# Side-chain requirements at a nanobody interface with a lipid-transfer protein

A surface that mixes exposed hydrophobic groups with basic side chains poses a chemical problem: a binder must cover the nonpolar atoms without stranding nearby charges or backbone groups away from water. The target here, a non-specific lipid-transfer protein from a legume of the IRL clade, presents such a surface across its helices and adjoining loops. All structures and binding effects described below are computed rather than measured.

Target sequence: MKTVAASLMLLLLLVSSSDYEAMLDCKAVTAYLTPCLTYLTGMVETPRAFCCKGARNIVFDASKSMENKKMACNCIKTLAYIVKPRPENAIDLSNKCRIHFPFKISPNIDCSR

Starting nanobody: DVQLQASGGGSVQAGGSLRLSCVASQNINTFLRLGWYRQVPGSQRERVALIIGDVNLYAGSVEGRFTISRDNAKNSIYLQMNNLKPEDSAVYYCRADNDNGYWGQGTQVTVSS

Numbering is sequential along each chain and follows no antibody scheme. Target residues are identified as such, and all others belong to the nanobody.

In the starting model, CDR2 supplies hydrophobic contacts: L50 lies against target T41 and M43, L57 against target L37, T38 and M43, and I52 against target I82 and V83. In the framework, R47 and G60 hydrogen-bond to the backbone of target T41 and M43, respectively, and E63 forms a salt bridge with target R48. In CDR1, L32 rests on target Y81, while R33 hydrogen-bonds to the backbone of target Y81 and I82. Both R33 and the CDR3 residue R95 sit near the like charge of target K84.

Each variant is made from, and compared with, the best design so far.

## CDR3 and the CDR2 face over target M43

D97L, in CDR3, is predicted to weaken binding greatly. D97 has no persistent contact with the target, and the leucine variant cannot be placed reliably, so direct contacts do not explain the loss. The carboxylate may help offset the positive charge gathered around R33, R95 and target K84.

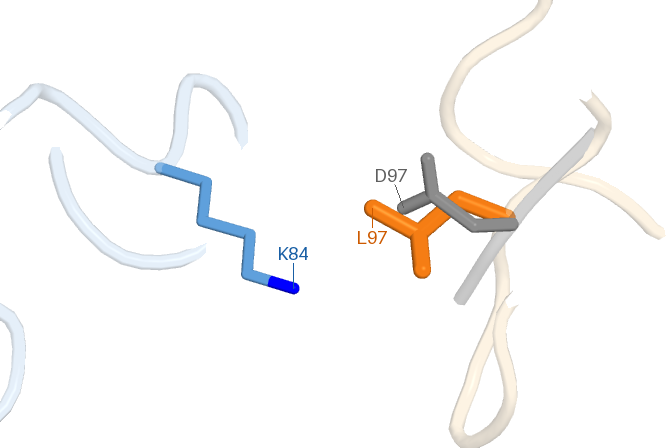
D97L near target K84, overlaid on the earlier design's pose, with the old side chain in gray, the new one in orange and the target in blue. These views use one predicted model apiece and draw its polar contacts as dashes; some don't hold up in repeat predictions, and the text doesn't count them.

With L50N, in CDR2, predicted affinity decreases sharply. Leucine covers target T41 and M43, whereas the asparagine variant has no well-defined binding mode. The side chains are similar in size, which suggests that a polar amide is a poor partner for this largely nonpolar patch.

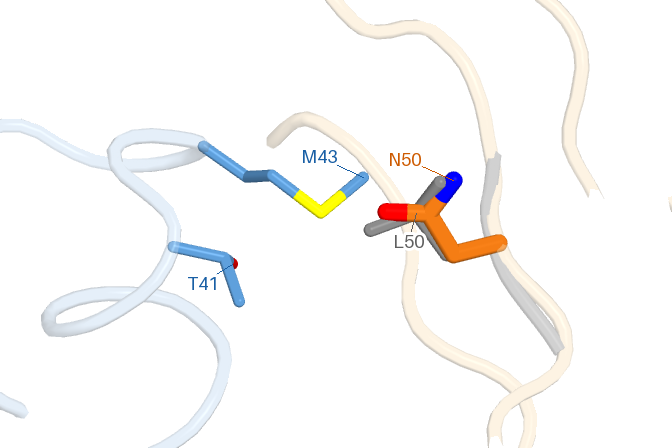
L50N beside target T41 and M43, overlaid on the earlier design's pose.

The CDR3 change D99H is predicted to weaken binding substantially. It removes the aspartate that hydrogen-bonds to target Y81, and the resulting complex is too uncertain to assign contacts. Histidine can also form hydrogen bonds, but its ring differs from a carboxylate in shape and charge.

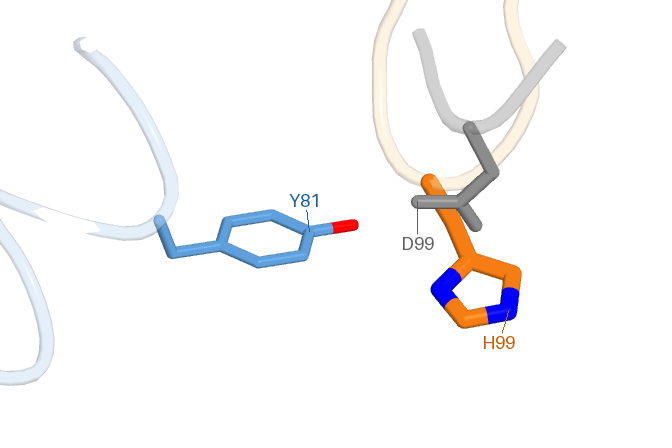
D99H with target Y81.

D99F also produces a large decrease in predicted affinity. Phenylalanine cannot replace the hydrogen bond to target Y81, and no dependable structure emerges to support stacking between the rings. The starting design remains the best so far.

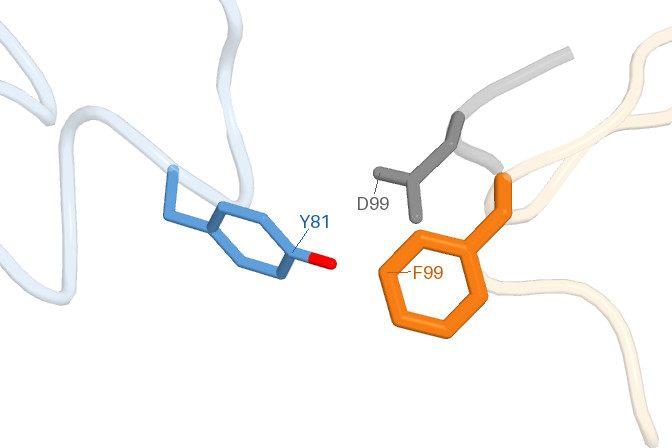
D99F with target Y81.

Y58M/A59M/D99R, spanning CDR2 and CDR3, is predicted to strengthen binding, and all three changes are carried forward. Like the residues they replace, M58 only grazes target T38 and M43, and M59 only grazes target M43. R99 gives up the hydrogen bond to target Y81 without finding a stable partner, and I52 loses its packing against target I82.

These contacts do not account for the gain, and no single change can be credited. The hydrogen bond at position 99 is evidently dispensable in this combination, so the earlier losses may partly reflect a poor fit for rings where flexible arginine can turn toward solvent.

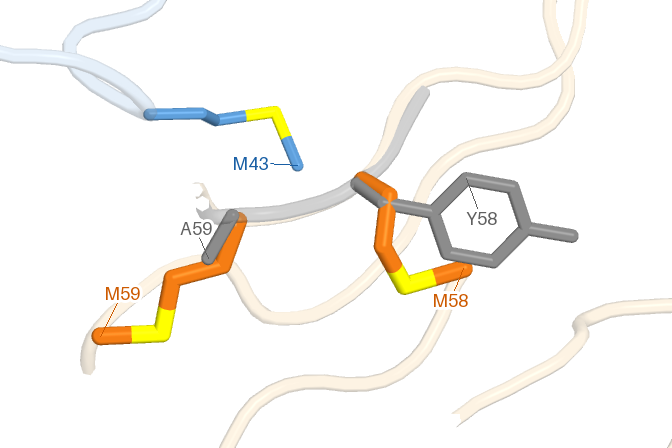
Y58M and A59M near target M43.

Predicted affinity decreases markedly with L50T. Leucine lies against target T41 and M43, but the shorter threonine keeps only a marginal contact with target M43. Nearby, R47 trades its hydrogen bond to the backbone of target T41 for simple packing. Together with L50N, this suggests that position 50 needs the reach and nonpolar surface of leucine.

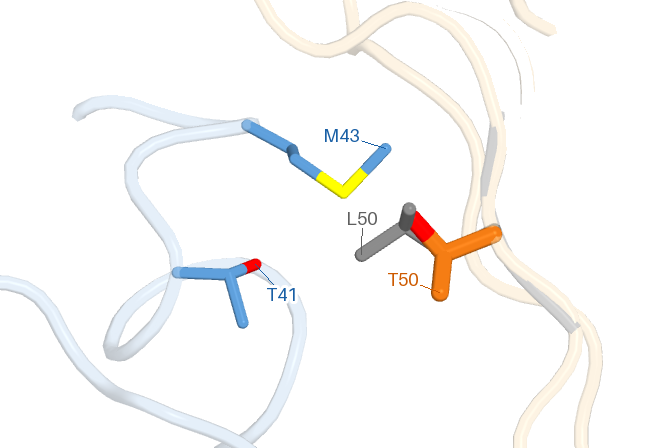
L50T beside target T41 and M43.

## CDR1, CDR3 and the margins of CDR2

R33N/L50S/I52S is predicted to weaken binding severely. Beforehand, R33 hydrogen-bonds to the backbone of target I82 and lies along target K84, L50 covers target T41 and M43, and I52 meets target V83. Afterwards, the nanobody has no reliable placement. Replacing two hydrophobic CDR2 residues with serine is a plausible cause, given the other results at position 50, but this variant does not separate the three effects.

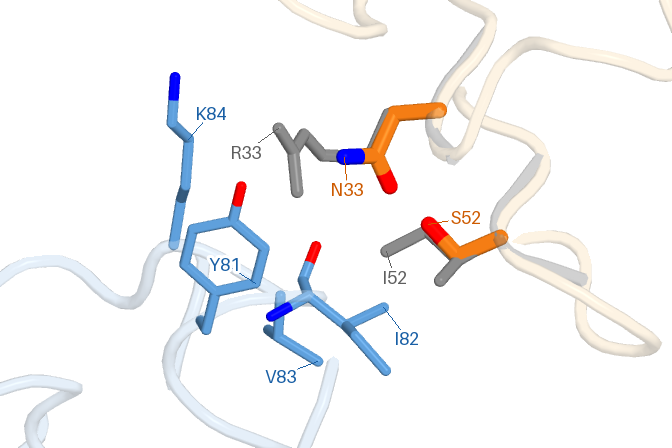
R33N and I52S with target Y81, I82, V83 and K84, overlaid on the earlier design's pose.

V55I, in CDR2, leaves predicted affinity essentially unchanged. Valine just reaches target T34, while the larger isoleucine settles against target T34 and L37. Extra nonpolar contact on this helix appears to add little, and V55 is retained.

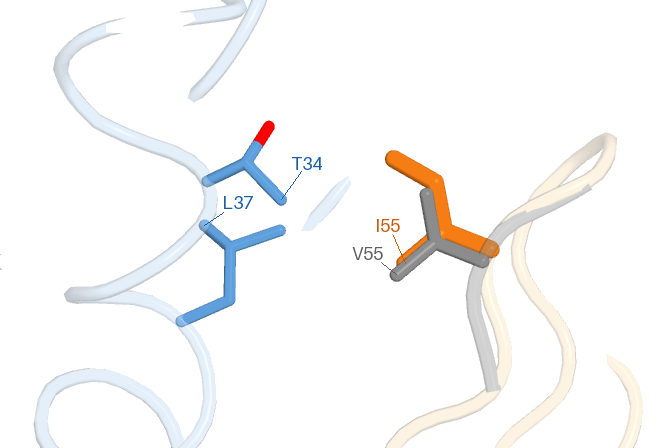
V55I beside target T34 and L37.

For R33P/M59V/D97E, which alters all three CDRs, predicted affinity decreases steeply. The changes remove the arginine that bonds to the backbone of target I82 and replace residues in light contact with target M43 (M59) and target K84 (D97). The new contacts cannot be assigned with confidence. Proline offers no hydrogen-bond donor and may distort CDR1, although the other changes could also contribute.

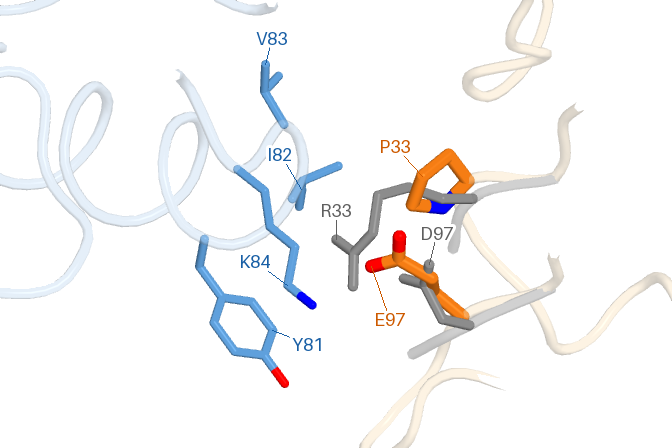
R33P and D97E with target Y81, I82, V83 and K84, overlaid on the earlier design's pose.

D97L, now made in the Y58M/A59M/D99R background, is predicted to strengthen binding and is carried forward. Aspartate only skims target K84, and leucine skims both target I82 and K84, but the nanobody as a whole shifts. L32 gains packing against target I82, as does R47 against target T41. R33 gains a hydrogen bond to the backbone of target V83 and leaves the like-charged side chain of target K84.

The benefit probably comes from this repositioning more than from the leucine's own contacts. The same change is strongly unfavorable in the starting design, so its effect depends on the surrounding sequence.

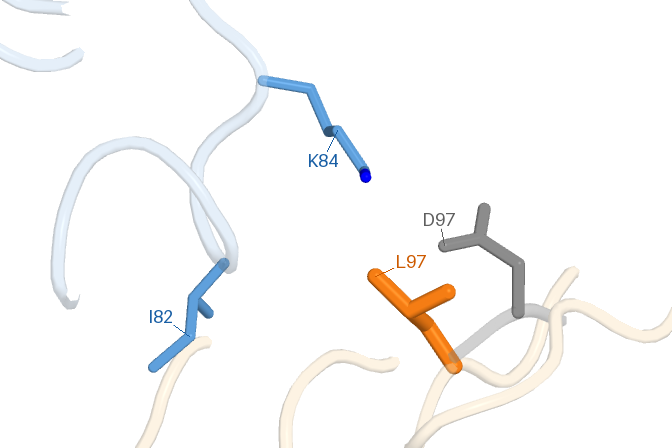
D97L with target I82 and K84.

The neighboring CDR3 change N98L has no appreciable effect on predicted affinity and is not kept. Asparagine and leucine each make only glancing contact with target Y81, consistent with a peripheral position where polarity matters little.

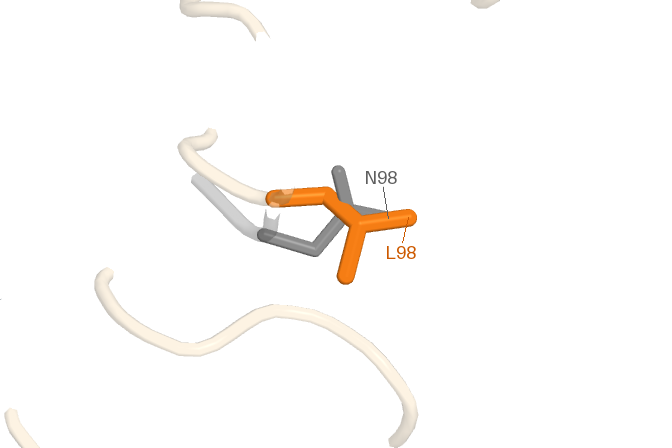
N98L, with no target residue near enough to be drawn.

M58V, in CDR2, is predicted to weaken binding considerably. Both side chains lie at the limit of contact with target T38 and M43, and M59 even gains packing against target M43, so the contacts leave the loss unexplained. One possibility is that valine, which branches close to the backbone, fits this part of the nanobody poorly.

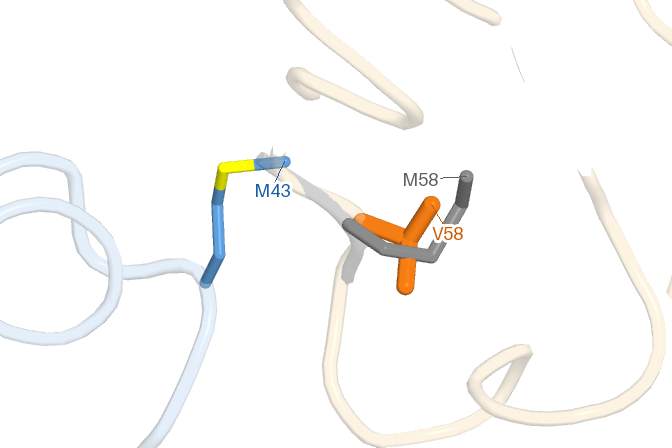
M58V near target M43.

Predicted affinity decreases with L32A/V55I/R99G. The contact pattern is preserved: position 32 still meets target I82, position 55 still rests on target T34, and position 99 stays at the fringe of target Y81. V55I alone is neutral in an earlier background, which points tentatively to the smaller surface of alanine or the added flexibility of glycine. Neither is isolated here, and the variant is set aside.

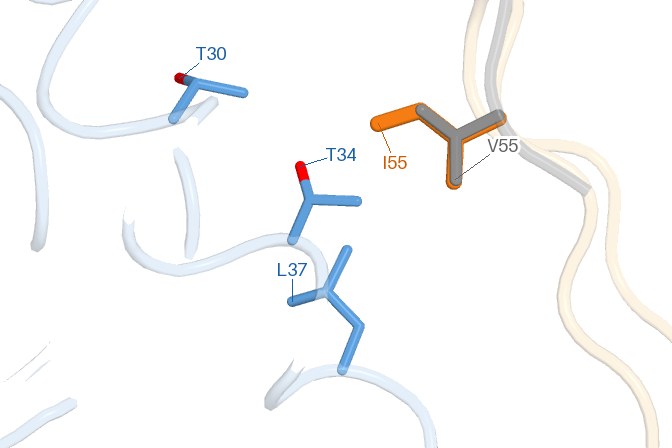
V55I with target T30, T34 and L37.

With L32Q, in CDR1, predicted affinity stays about the same. Glutamine lies against target I82 as leucine does, perhaps using its methylene groups while the amide remains solvated. The position does not seem to require a purely hydrophobic residue, but the best design so far keeps L32.

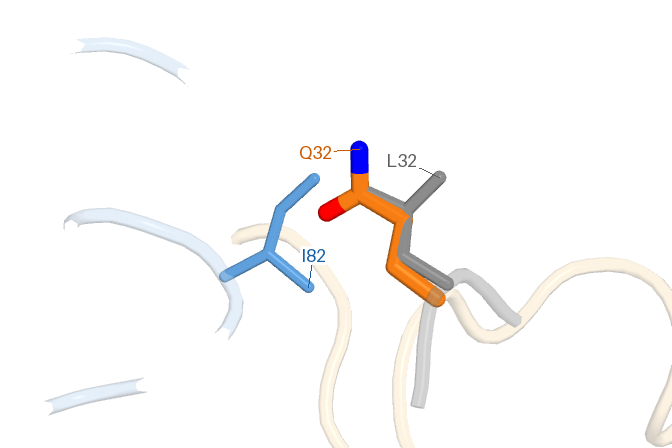
L32Q beside target I82.

R33N on its own is predicted to strengthen binding and is carried forward. Arginine hydrogen-bonds to the backbone of target I82 and V83, whereas asparagine keeps only the bond to target I82. R47 also loses its packing against target K84.

The gain therefore does not appear to come from added contact. A short, neutral amide may satisfy the target backbone at less conformational cost, and without bringing positive charge toward a basic loop. The result also suggests that the serines drive the loss in R33N/L50S/I52S, although that background is different.

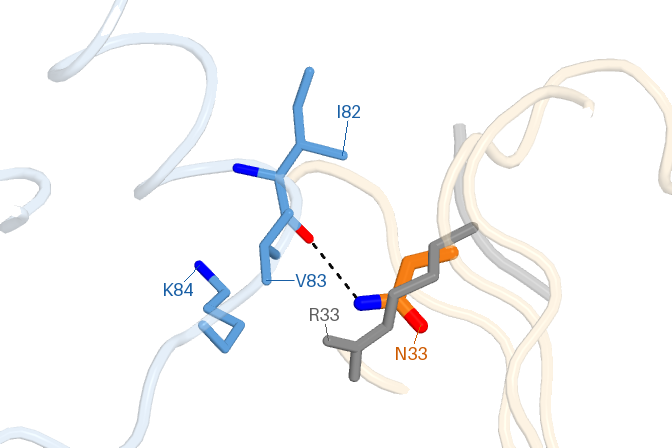
R33N with target I82, V83 and K84.

## CDR2 between the target helices

M58Y, which restores the starting residue, leaves predicted affinity about level, and M58 is retained. Methionine and tyrosine both make only light contact with target T38, M43 and V44. Methionine thus has no clear advantage in this background, hinting that the earlier gain from Y58M/A59M/D99R owes more to one or both of the other changes.

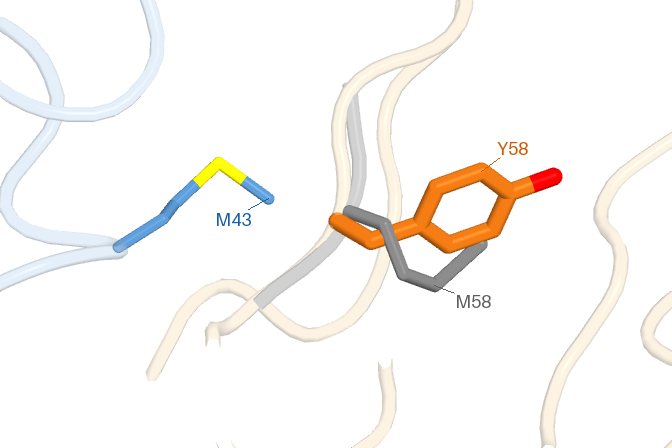
M58Y near target M43, with the old nanobody overlaid on the new pose.

At the same position, M58E is predicted to weaken binding greatly. Methionine borders target T38, M43 and V44, while the glutamate variant yields no trustworthy complex. A carboxylate would find no countercharge among these residues and could be costly to desolvate. Taken with the valine and tyrosine variants, this suggests a preference for a large, uncharged side chain.

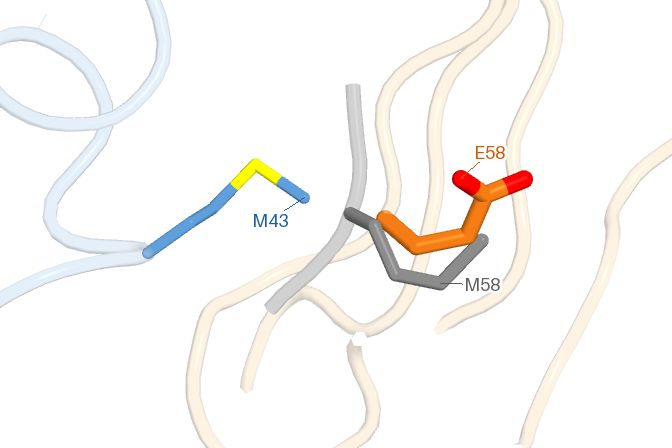
M58E near target M43, overlaid on the earlier design's pose.

L57A causes a large decrease in predicted affinity. Leucine spans target L37, T38 and M43, bridging a helix and the loop that follows it, and with alanine the binding mode becomes uncertain. Both residues are nonpolar, so the loss most likely reflects missing volume.

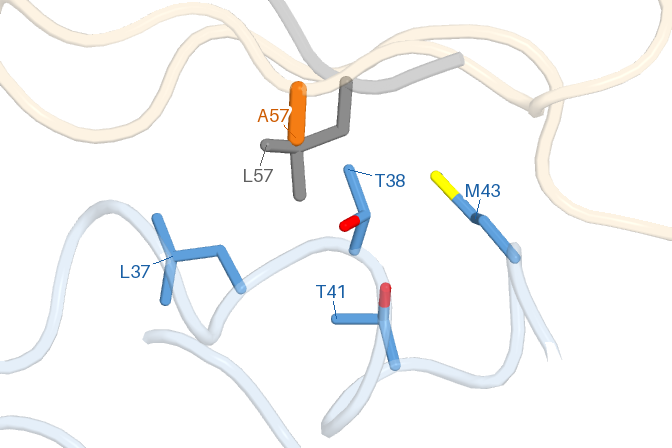
L57A with target L37, T38, T41 and M43.

I52N is predicted to weaken binding sharply. In the best design so far, I52 only brushes target I82 and V83, yet the asparagine variant cannot be positioned with confidence. Such slight contacts do not readily explain the size of the effect. Isoleucine may support neighboring nanobody side chains, or an amide may be poorly solvated beside these nonpolar target residues.

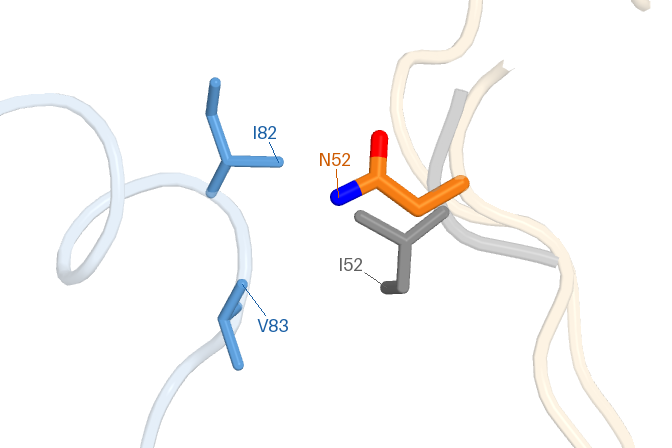
I52N with target I82 and V83, overlaid on the earlier design's pose.

## The assembled interface

The best design overall carries R33N/Y58M/A59M/D97L/D99R. Its predicted affinity is much higher than that of the starting nanobody, and its interface is modelled with confidence.

Final nanobody: DVQLQASGGGSVQAGGSLRLSCVASQNINTFLNLGWYRQVPGSQRERVALIIGDVNLMMGSVEGRFTISRDNAKNSIYLQMNNLKPEDSAVYYCRALNRNGYWGQGTQVTVSS

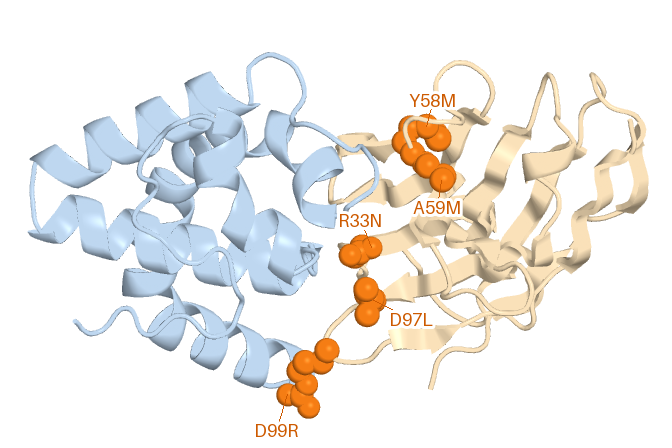
The final complex, with the target in pale blue, the nanobody in pale orange and the side chains that differ from the start as orange spheres.

The predictions favor a hydrophobic CDR2 face centered on target M43. L50 meets that methionine, L57 covers it together with target L37 and T38, and V55 extends the face to target T34. Hydrophobic bulk is also favored at position 52, and methionine or tyrosine at position 58, despite their slight direct contacts. Polar framework contacts border this face: R47 bonds to the backbone of target T41 and K84, G60 pairs with the backbone of target M43, and E63 forms a salt bridge with target R48. These framework positions are never varied, so their importance is inferred from the structure alone.

Near target I82 and K84, the predictions favor uncharged partners. Leucine or glutamine serves at position 32, and asparagine at position 33 hydrogen-bonds to the target backbone. Leucine at position 97, which lies against target K84 in the final model, is favored only once Y58M/A59M/D99R is present. Added hydrophobic surface at position 55 or 98 brings no predicted benefit. The changes to avoid are small polar residues at positions 50 and 52, truncation of L57, valine or glutamate at position 58 and, at least in the starting background, histidine or phenylalanine at position 99.